User: The target is a bacterial YubB ferredoxin-like domain-containing protein: MNPSYFRIKLHMNEAIDRLCAWNDASYKERIETRYSKAVHVCIDEKGNWKGQCLYVYEKNGWTIFEDLSGGYSFIEPASWLEFAEDNEFLLAGYNDAIIYAELLAIEDRKVTKYFLKCDDCPEEDTNEGDGIPEIENWVDVASLVDEDELVYAETGTVLIF

The starting design is an 80-residue minibinder: MREDLEEIFEAFKEVLKEADPGDRRELRRIIFQLARLIEVLDSPEDVRQLIDNLHNLLDRFTGEPVRRFIERLIEYLESR

Structure prediction before any mutation:
Amino acid sequence: MNPSYFRIKLHMNEAIDRLCAWNDASYKERIETRYSKAVHVCIDEKGNWKGQCLYVYEKNGWTIFEDLSGGYSFIEPASWLEFAEDNEFLLAGYNDAIIYAELLAIEDRKVTKYFLKCDDCPEEDTNEGDGIPEIENWVDVASLVDEDELVYAETGTVLIF
Amino acid sequence: MREDLEEIFEAFKEVLKEADPGDRRELRRIIFQLARLIEVLDSPEDVRQLIDNLHNLLDRFTGEPVRRFIERLIEYLESR
């Protein structure tokens, strides 16, 4: 699994309300499902994605949004600061098929780490901040994601925007 | 099986490098979405629908690297 997700330290309904306000849009569908069916419910009868799709669950005081359709990568850190405000926030993701990794950590209204590796657009590569000093290259992001205990839930909520 | 899929996606890196910079973000999103679908789709109908959508992708991109990538991916899906 190559997860791409963001998490915020808020209860789920408050986090979803914040996401809708930040998107300036409400979701079109909200579907309770198992993770094994999450992508299936995002696909219409013609095999097209219904919209921007997230798999959402609450774990240990965090709300986790897994980006199912790829709509939440490469967003400017300043925009994520508006989403997070004074809440703890982490965005992380990688894809080893195309050599991509992104990590953004926010605490106390401040970006504490921003890492971006993009093999096809190396001018966008970034490694700033000291909040997570072990992040030096792409594989460190992958290790962080693979070891994050919050990354999986067997059941959750699909939101389609 | 993973080794075969990795070789297929290496060909897609060449597609990304040759694409106009404005198209690269959409192409990355497309490959992200394809990787998701390949991991979860296993019924013959779902796989056939994915193959049909891959043929439609050819109408949007006409370069030889895109064609080669799609053909190898279709072969992989048909061998499952």
């Amino acid at each position: 699994m190559n997860p791409s997700y963001f998490r915020i330290k808020l209860h789920m309904n408050e986090a979803i309300d914040r996401l809708c306000a930040w998107n300036d849009a409400s979701y079109k569908e909200r579907i309770e499902t198992r993770y094994s069916k999450a992508v299936h419910v995002c696909i219409d009868e013609k095999g097209n994605w219904k919209g921007q799709c997230l798999y959402v669950y609450e774990k240990n005081g965090w709300t986790i949004f897994e980006d199912l359709s790829g709509g939440y990568s490469f967003i400017e850190p300043a925009s994520w600061l508006e989403f997070a405000e004074d809440n703890e926030f982490l965005l992380a993701g990688y894809n080893d098929a195309i050599i991509y990794a992104e990590l953004l950590a926010i605490e106390d209204r401040k970006v504490t780490k921003y890492f971006l590796k993009c093999d096809d657009c190396p001018e966008e590569d970034t490694n700033e901040g000291d909040g997570i000093p072990e992040i030096e290259n792409w594989v460190d992001v992958a290790s962080l994601v693979d070891e994050d205990e919050l990354v999986y839930a067997e059941t959750g909520t699909v939101l389609i925007f | 099986m993973r080794e075969d899929l990795e070789e297929i996606f290496e060909a897609f890196k060449e597609v990304l490098k040759e694409a106009d910079p404005g198209d690269r973000r959409e192409l990355r999103r497309i490959i992200f979405q394809l990787a998701r679908l390949i991991e979860v789709l296993d019924s013959p109908e779902d796989v056939r629908q994915l193959i049909d959508n891959l043929h439609n992708l050819l109408d949007r991109f006409t370069g030889e690297p895109v064609r080669r990538f799609i053909e190898r991916l279709i072969e992989y899906l048909e061998s499952r």

Where do they meet?

Model: Mostly along the binder's helix 2, which lies across the target's Leu68 to Phe74 loop, Trp49 and Glu66. Helix 1 reaches target Ile98 and Asp120, and helix 3 meets target Lys46 and Gly47. All structures and outcomes here are computed, with nothing measured in a lab.

User: Call the best design so far the reference. Does K13Q+E39L bind more tightly or more loosely?

Model: More loosely, by prediction. Binder Lys13 rests against target Ile98, while binder Glu39 only grazes target Met1. The variant has no reliable pose, so neither mutation can be singled out.

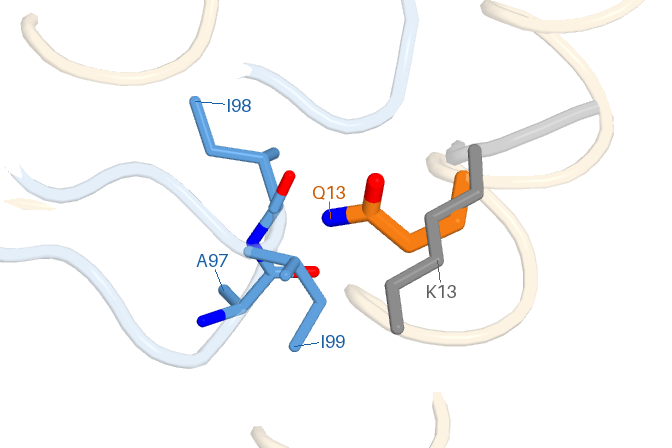
K13Q overlaid on the earlier pose, with the old side chain gray, the new one orange, and target Ala97, Ile98 and Ile99 blue. Dashes in these pictures mark polar contacts in a single prediction; a bond that most other predictions lack is treated as absent in the text.

User: Tell me whether R29N affects binding.

Model: It seems to: predicted binding weakens. Arg29, on binder helix 2, just brushes target Ser69 and Gly70, and the variant cannot be placed with confidence. Such light contacts don't explain the loss.

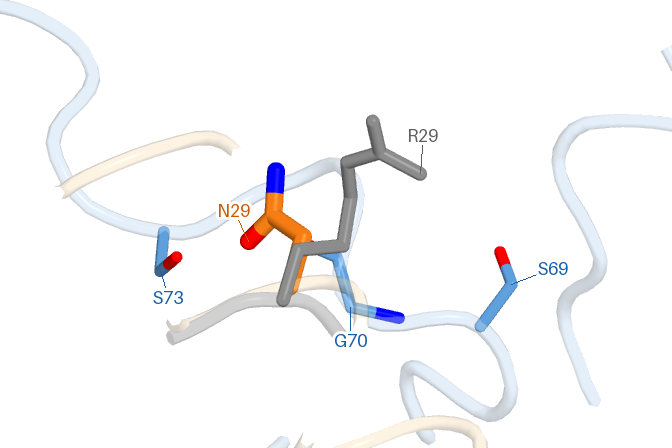
R29N beside target Ser69, Gly70 and Ser73.

User: Does R25L+R28F+L37Y improve on the reference?

Model: No, modelled binding is on a par. Binder Leu25 keeps the contact with target Phe74. Binder Phe28 trades a salt bridge to target Asp120 for added packing against Ser73, Ile98 and Tyr100, while binder Tyr37 keeps target Ile43 but loses Trp49. Gains and losses may cancel.

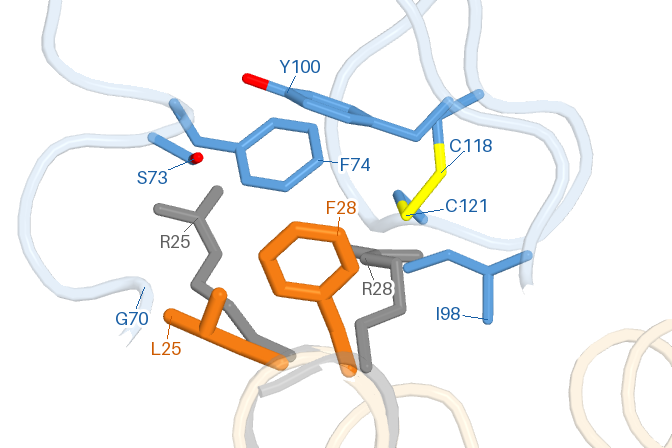
R28F and R25L near target Ser73, Phe74, Ile98 and Tyr100.

User: Should I worry about what L37G does to binding?

Model: Yes, binding is predicted to worsen. Binder Leu37 sits against target Ile43 and Trp49, and no dependable pose emerges without it. Glycine probably leaves that hydrophobic patch uncovered and may loosen helix 2.

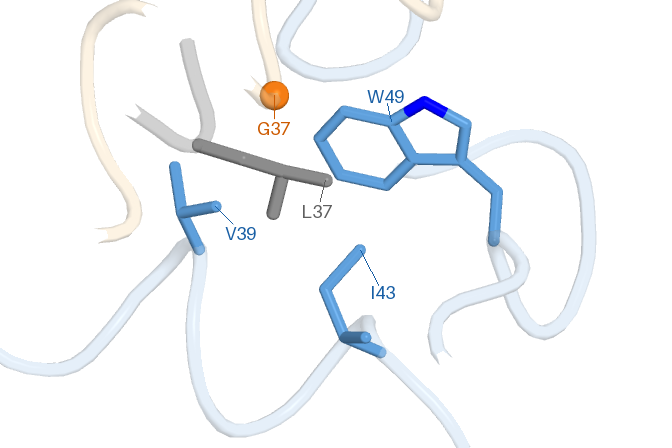
L37G beside target Val39, Ile43 and Trp49.

User: Is binding tighter or looser with R24K?

Model: Tighter, as computed, so this becomes the reference. At this helix 2 position, arginine and lysine both hydrogen-bond to the backbone of target Asp120, which leaves the gain unexplained.

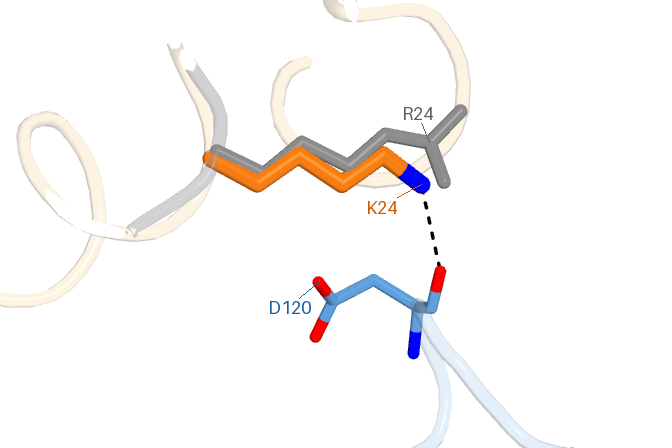
R24K beside target Asp120.

User: Does Q49K have any effect?

Model: Apparently: predicted binding improves, and the mutation is kept. On binder helix 3, Gln49 lies against target Lys46, whereas lysine lies against target Glu45, plausibly a better charge match. Hydrogen bonds also appear from binder Asp46 to target His40 and from binder Asn56 to target Asn48.

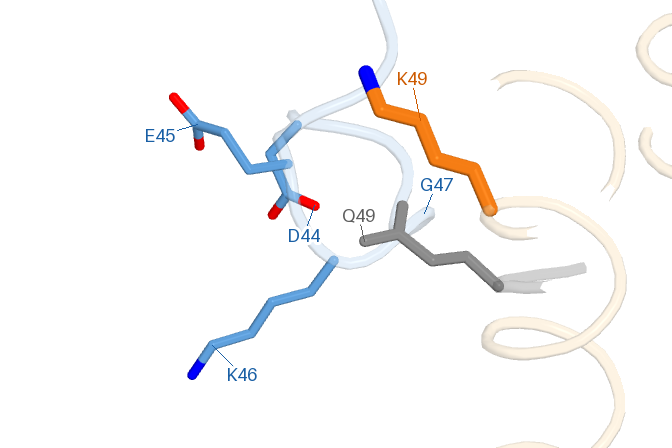
Q49K near target Asp44, Glu45, Lys46 and Gly47.

User: Compared with the reference, is F32L+Q33L+K49Y an improvement?

Model: No, predicted binding declines sharply, with no trustworthy pose. In the reference, binder Phe32 covers target Ser4, Ser69 and Gly70, binder Gln33 touches target Trp49 and hydrogen-bonds to the Ser69 backbone, and binder Lys49 meets target Glu45. A leucine side chain cannot make that hydrogen bond and tyrosine lacks the charge, but the blame can't be divided.

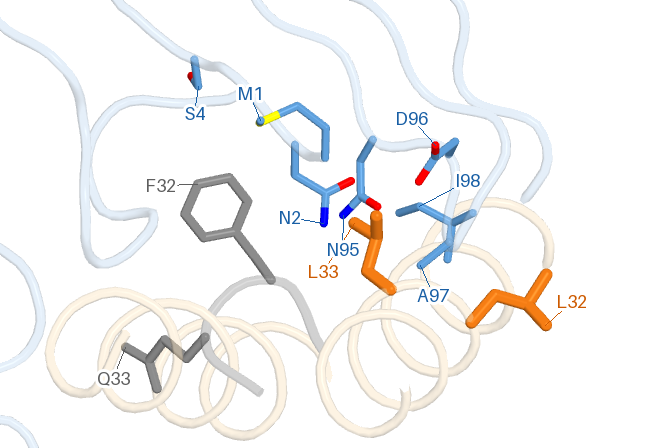
F32L and Q33L overlaid on the earlier pose, near target Asn2, Ser4 and Asn95.

User: Is F32H anything to worry about?

Model: No, it seems to leave predicted binding alone. Binder His32 stays against target Ser69 and Gly70 and hydrogen-bonds to the backbones of Asp67 and Leu68. Binder Arg36 loses its bonds to those same backbones and gains one to target Tyr35, so the exchange may be even. The reference keeps Phe32.

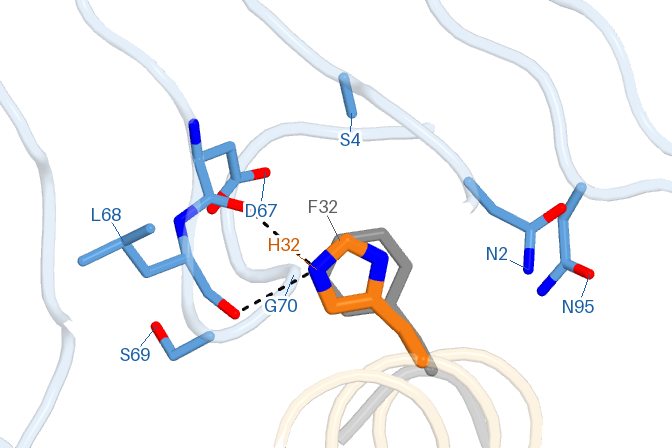
F32H beside target Asp67, Leu68, Ser69 and Gly70.

User: Does A35Q+V40A+N56E tighten or loosen binding?

Model: It is predicted to tighten it, and all three mutations carry forward. Binder Ala35 hardly reaches target Asn2, while the longer glutamine hydrogen-bonds to target Asn95. Binder Ala40 keeps valine's contact with target Val39 and its backbone bond to His40, and binder Glu56 preserves the bond to target Asn48. Helix 1 also gains packing against target Ile98 and Ile99. The new hydrogen bond may help, but no mutation is tested alone.

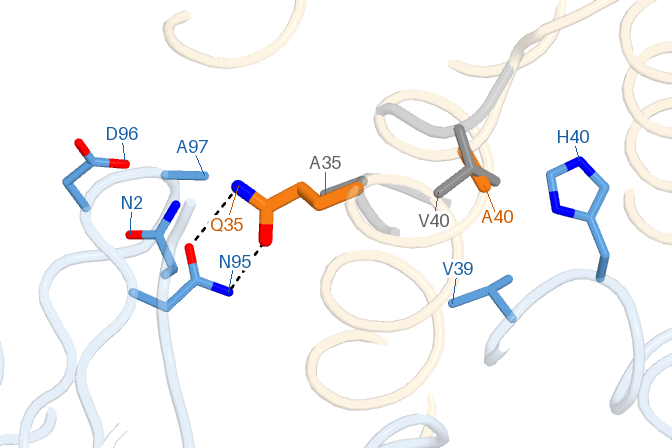
V40A and A35Q with target Asn2, Val39, His40 and Asn95.

User: Tell me whether F32K+R36F+L37V changes binding.

Model: It seems to: computed binding weakens. Binder Lys32 bonds to the backbone of target Asp67 but covers less surface than the ring does. Binder Phe36 finds target Met1, Val39 and Leu68 but gives up arginine's Glu66 salt bridge and Trp49 contact. Binder Val37 no longer reaches target Ile43. Any of these could contribute.

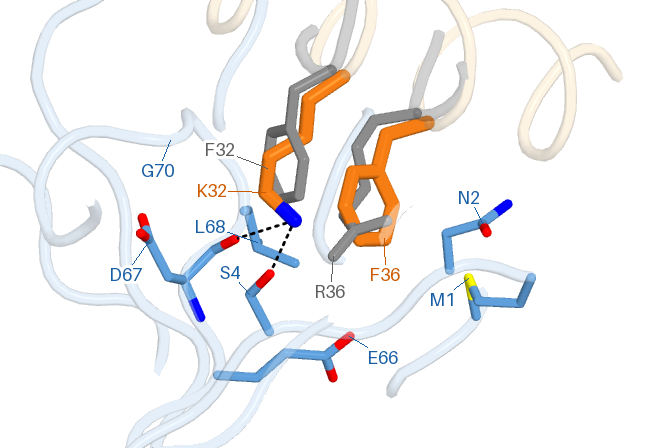
R36F and F32K near target Met1, Glu66, Asp67, Leu68 and Gly70.

User: Does I31V bind better than the reference?

Model: No, the two are level in the prediction. Binder Ile31 leans on target Ile98, which the shorter valine only skims, while binder Phe9 picks up target Ala97 and binder Asn53 bonds to target Asn48, perhaps compensating. Ile31 stays.

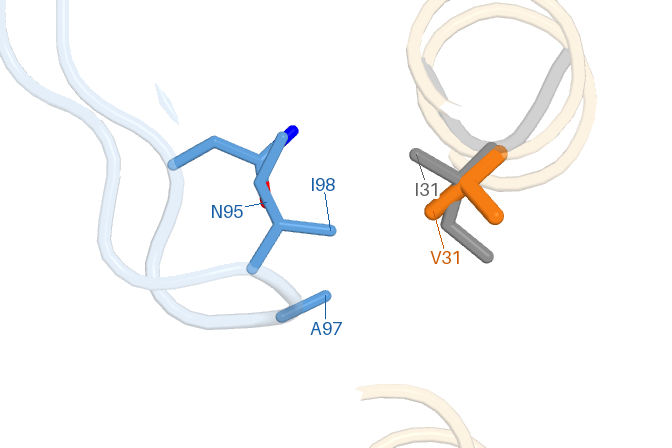
I31V beside target Asn95, Ala97 and Ile98.

User: Should K13H+F32H concern me?

Model: No, it is expected to enhance binding, and it becomes the reference. Binder Lys13 simply rests on target Ala97 and Ile99, whereas histidine hydrogen-bonds to target Asp119 and the Ile98 backbone. Binder His32 adds bonds to target Asn2 and the backbones of Asp67, Leu68 and Gly70, and binder Arg28 gains packing against target Tyr100 and Cys118. F32H alone is neutral in an earlier reference, which suggests that His13 or the combination matters, though the background also differs.

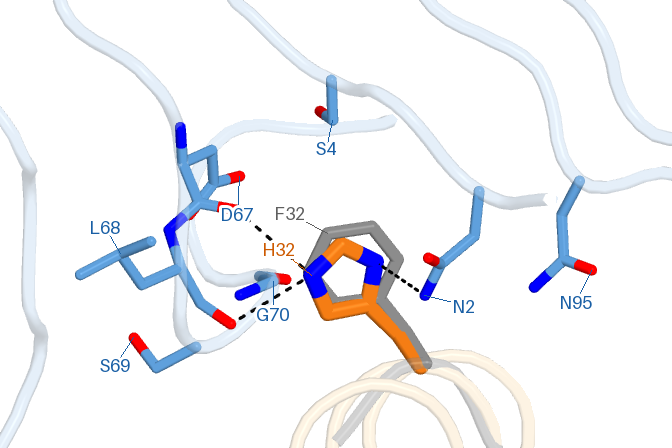
F32H with target Asn2, Asp67, Leu68 and Gly70.

User: Does D42E bind more tightly or more loosely?

Model: Neither; it is predicted to bind about as well, and isn't kept. Either acid in this binder loop forms a salt bridge with target Lys37, so the extra length seems unimportant.

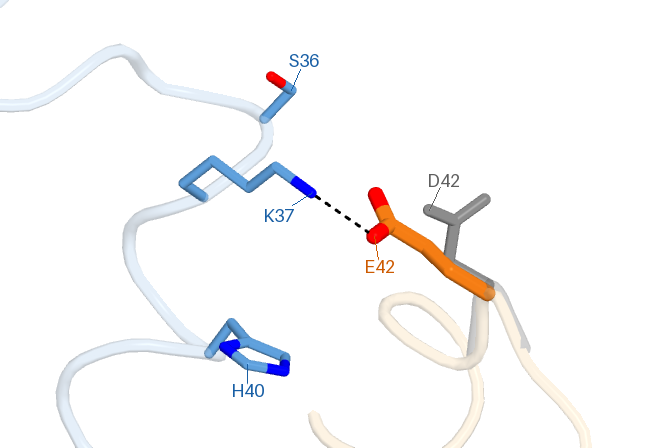
D42E near target Ser36, Lys37 and His40.

User: Does K17E make a difference?

Model: It appears to: modelled binding weakens. Lys17, on binder helix 1, lies against target Asp120, whereas glutamate puts a negative charge near target Asp119, making repulsion a likely cause. Binder His13 also loses its bond to the target's Ile98 backbone, and binder Arg28 its packing against target Tyr100 and Cys118.

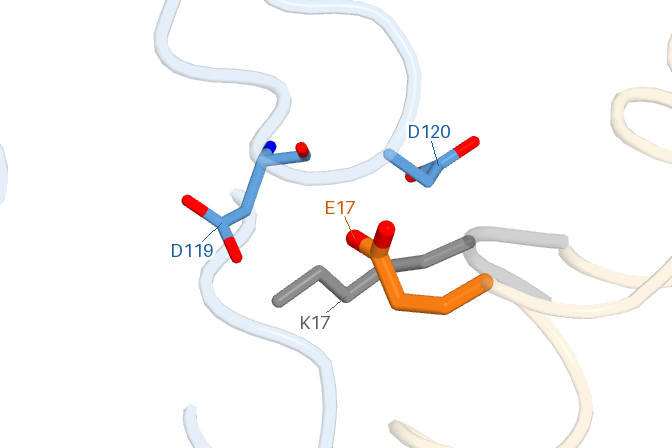
K17E beside target Asp119 and Asp120.

User: Is binding improved with T62K?

Model: No, predicted binding is comparable, and the reference stands. Neither threonine nor lysine at this binder loop position makes lasting contact with the target.

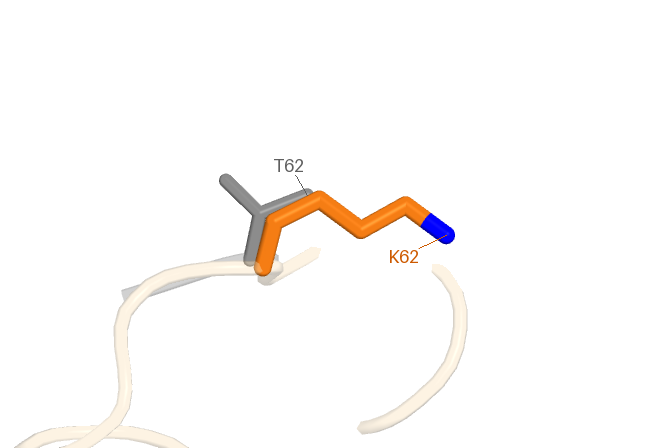
T62K, with no target residue close enough to draw.

User: Need I worry about R29Q+R36Q+E78K?

Model: No, computed binding is about the same, so the reference is unchanged. Binder Gln29 keeps the contact with target Gly70 and adds hydrogen bonds to target Gln52 and the Ser69 backbone. Binder Gln36 holds on to target Asn2 and Trp49 but loses the Glu66 salt bridge, and binder Gln35 loses its bond to Asn2. Position 78, on binder helix 4, stays out of the interface. The new bonds may offset the lost ones.

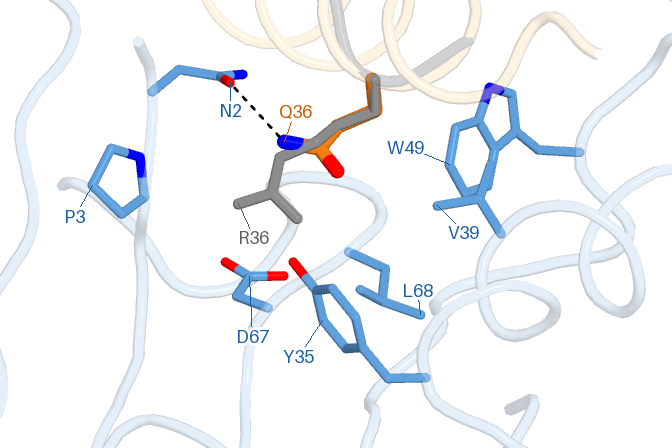
R36Q near target Asn2, Tyr35, Trp49 and Leu68.

User: Which design comes out best overall?

Model: The one carrying K13H+R24K+F32H+A35Q+V40A+Q49K+N56E. It has a confidently modelled interface and is predicted to bind far better than the start.

Its sequence is: MREDLEEIFEAFHEVLKEADPGDKRELRRIIHQLQRLIEALDSPEDVRKLIDNLHELLDRFTGEPVRRFIERLIEYLESR

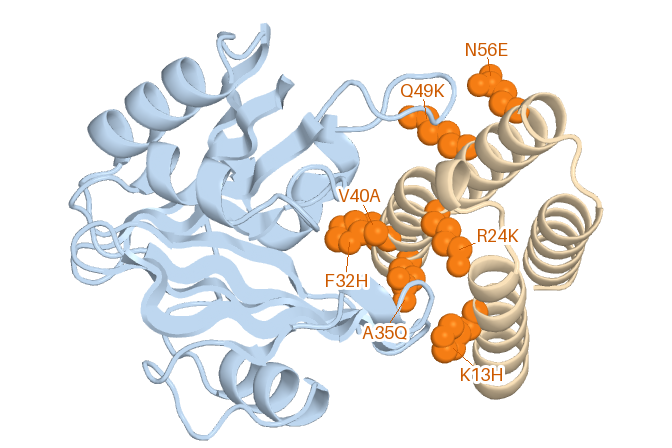
The final complex, with the target pale blue, the binder pale orange and the side chains that differ from the start as orange spheres.

User: What does this target want from a binder?

Model: The predictions favor a central helix that combines packing with hydrogen bonds to the target's exposed backbone. That means a ring at binder position 32, with histidine able to do both, and glutamines at 33 and 35 reaching target Ser69 and Asn95. Position 37 appears to need a sizeable side chain, such as leucine, over target Ile43 and Trp49. Binder Arg28 and Arg36 form salt bridges, though each can be replaced without net loss alongside other mutations.

On the flanks, the predictions favor binder His13, Lys17 and Lys24 around the target's acidic Asp119 and Asp120, and binder Lys49 beside target Glu45. They disfavor an acid at binder position 17, glycine at 37, asparagine at 29, and above all the combination of leucines at 32 and 33 with tyrosine at 49.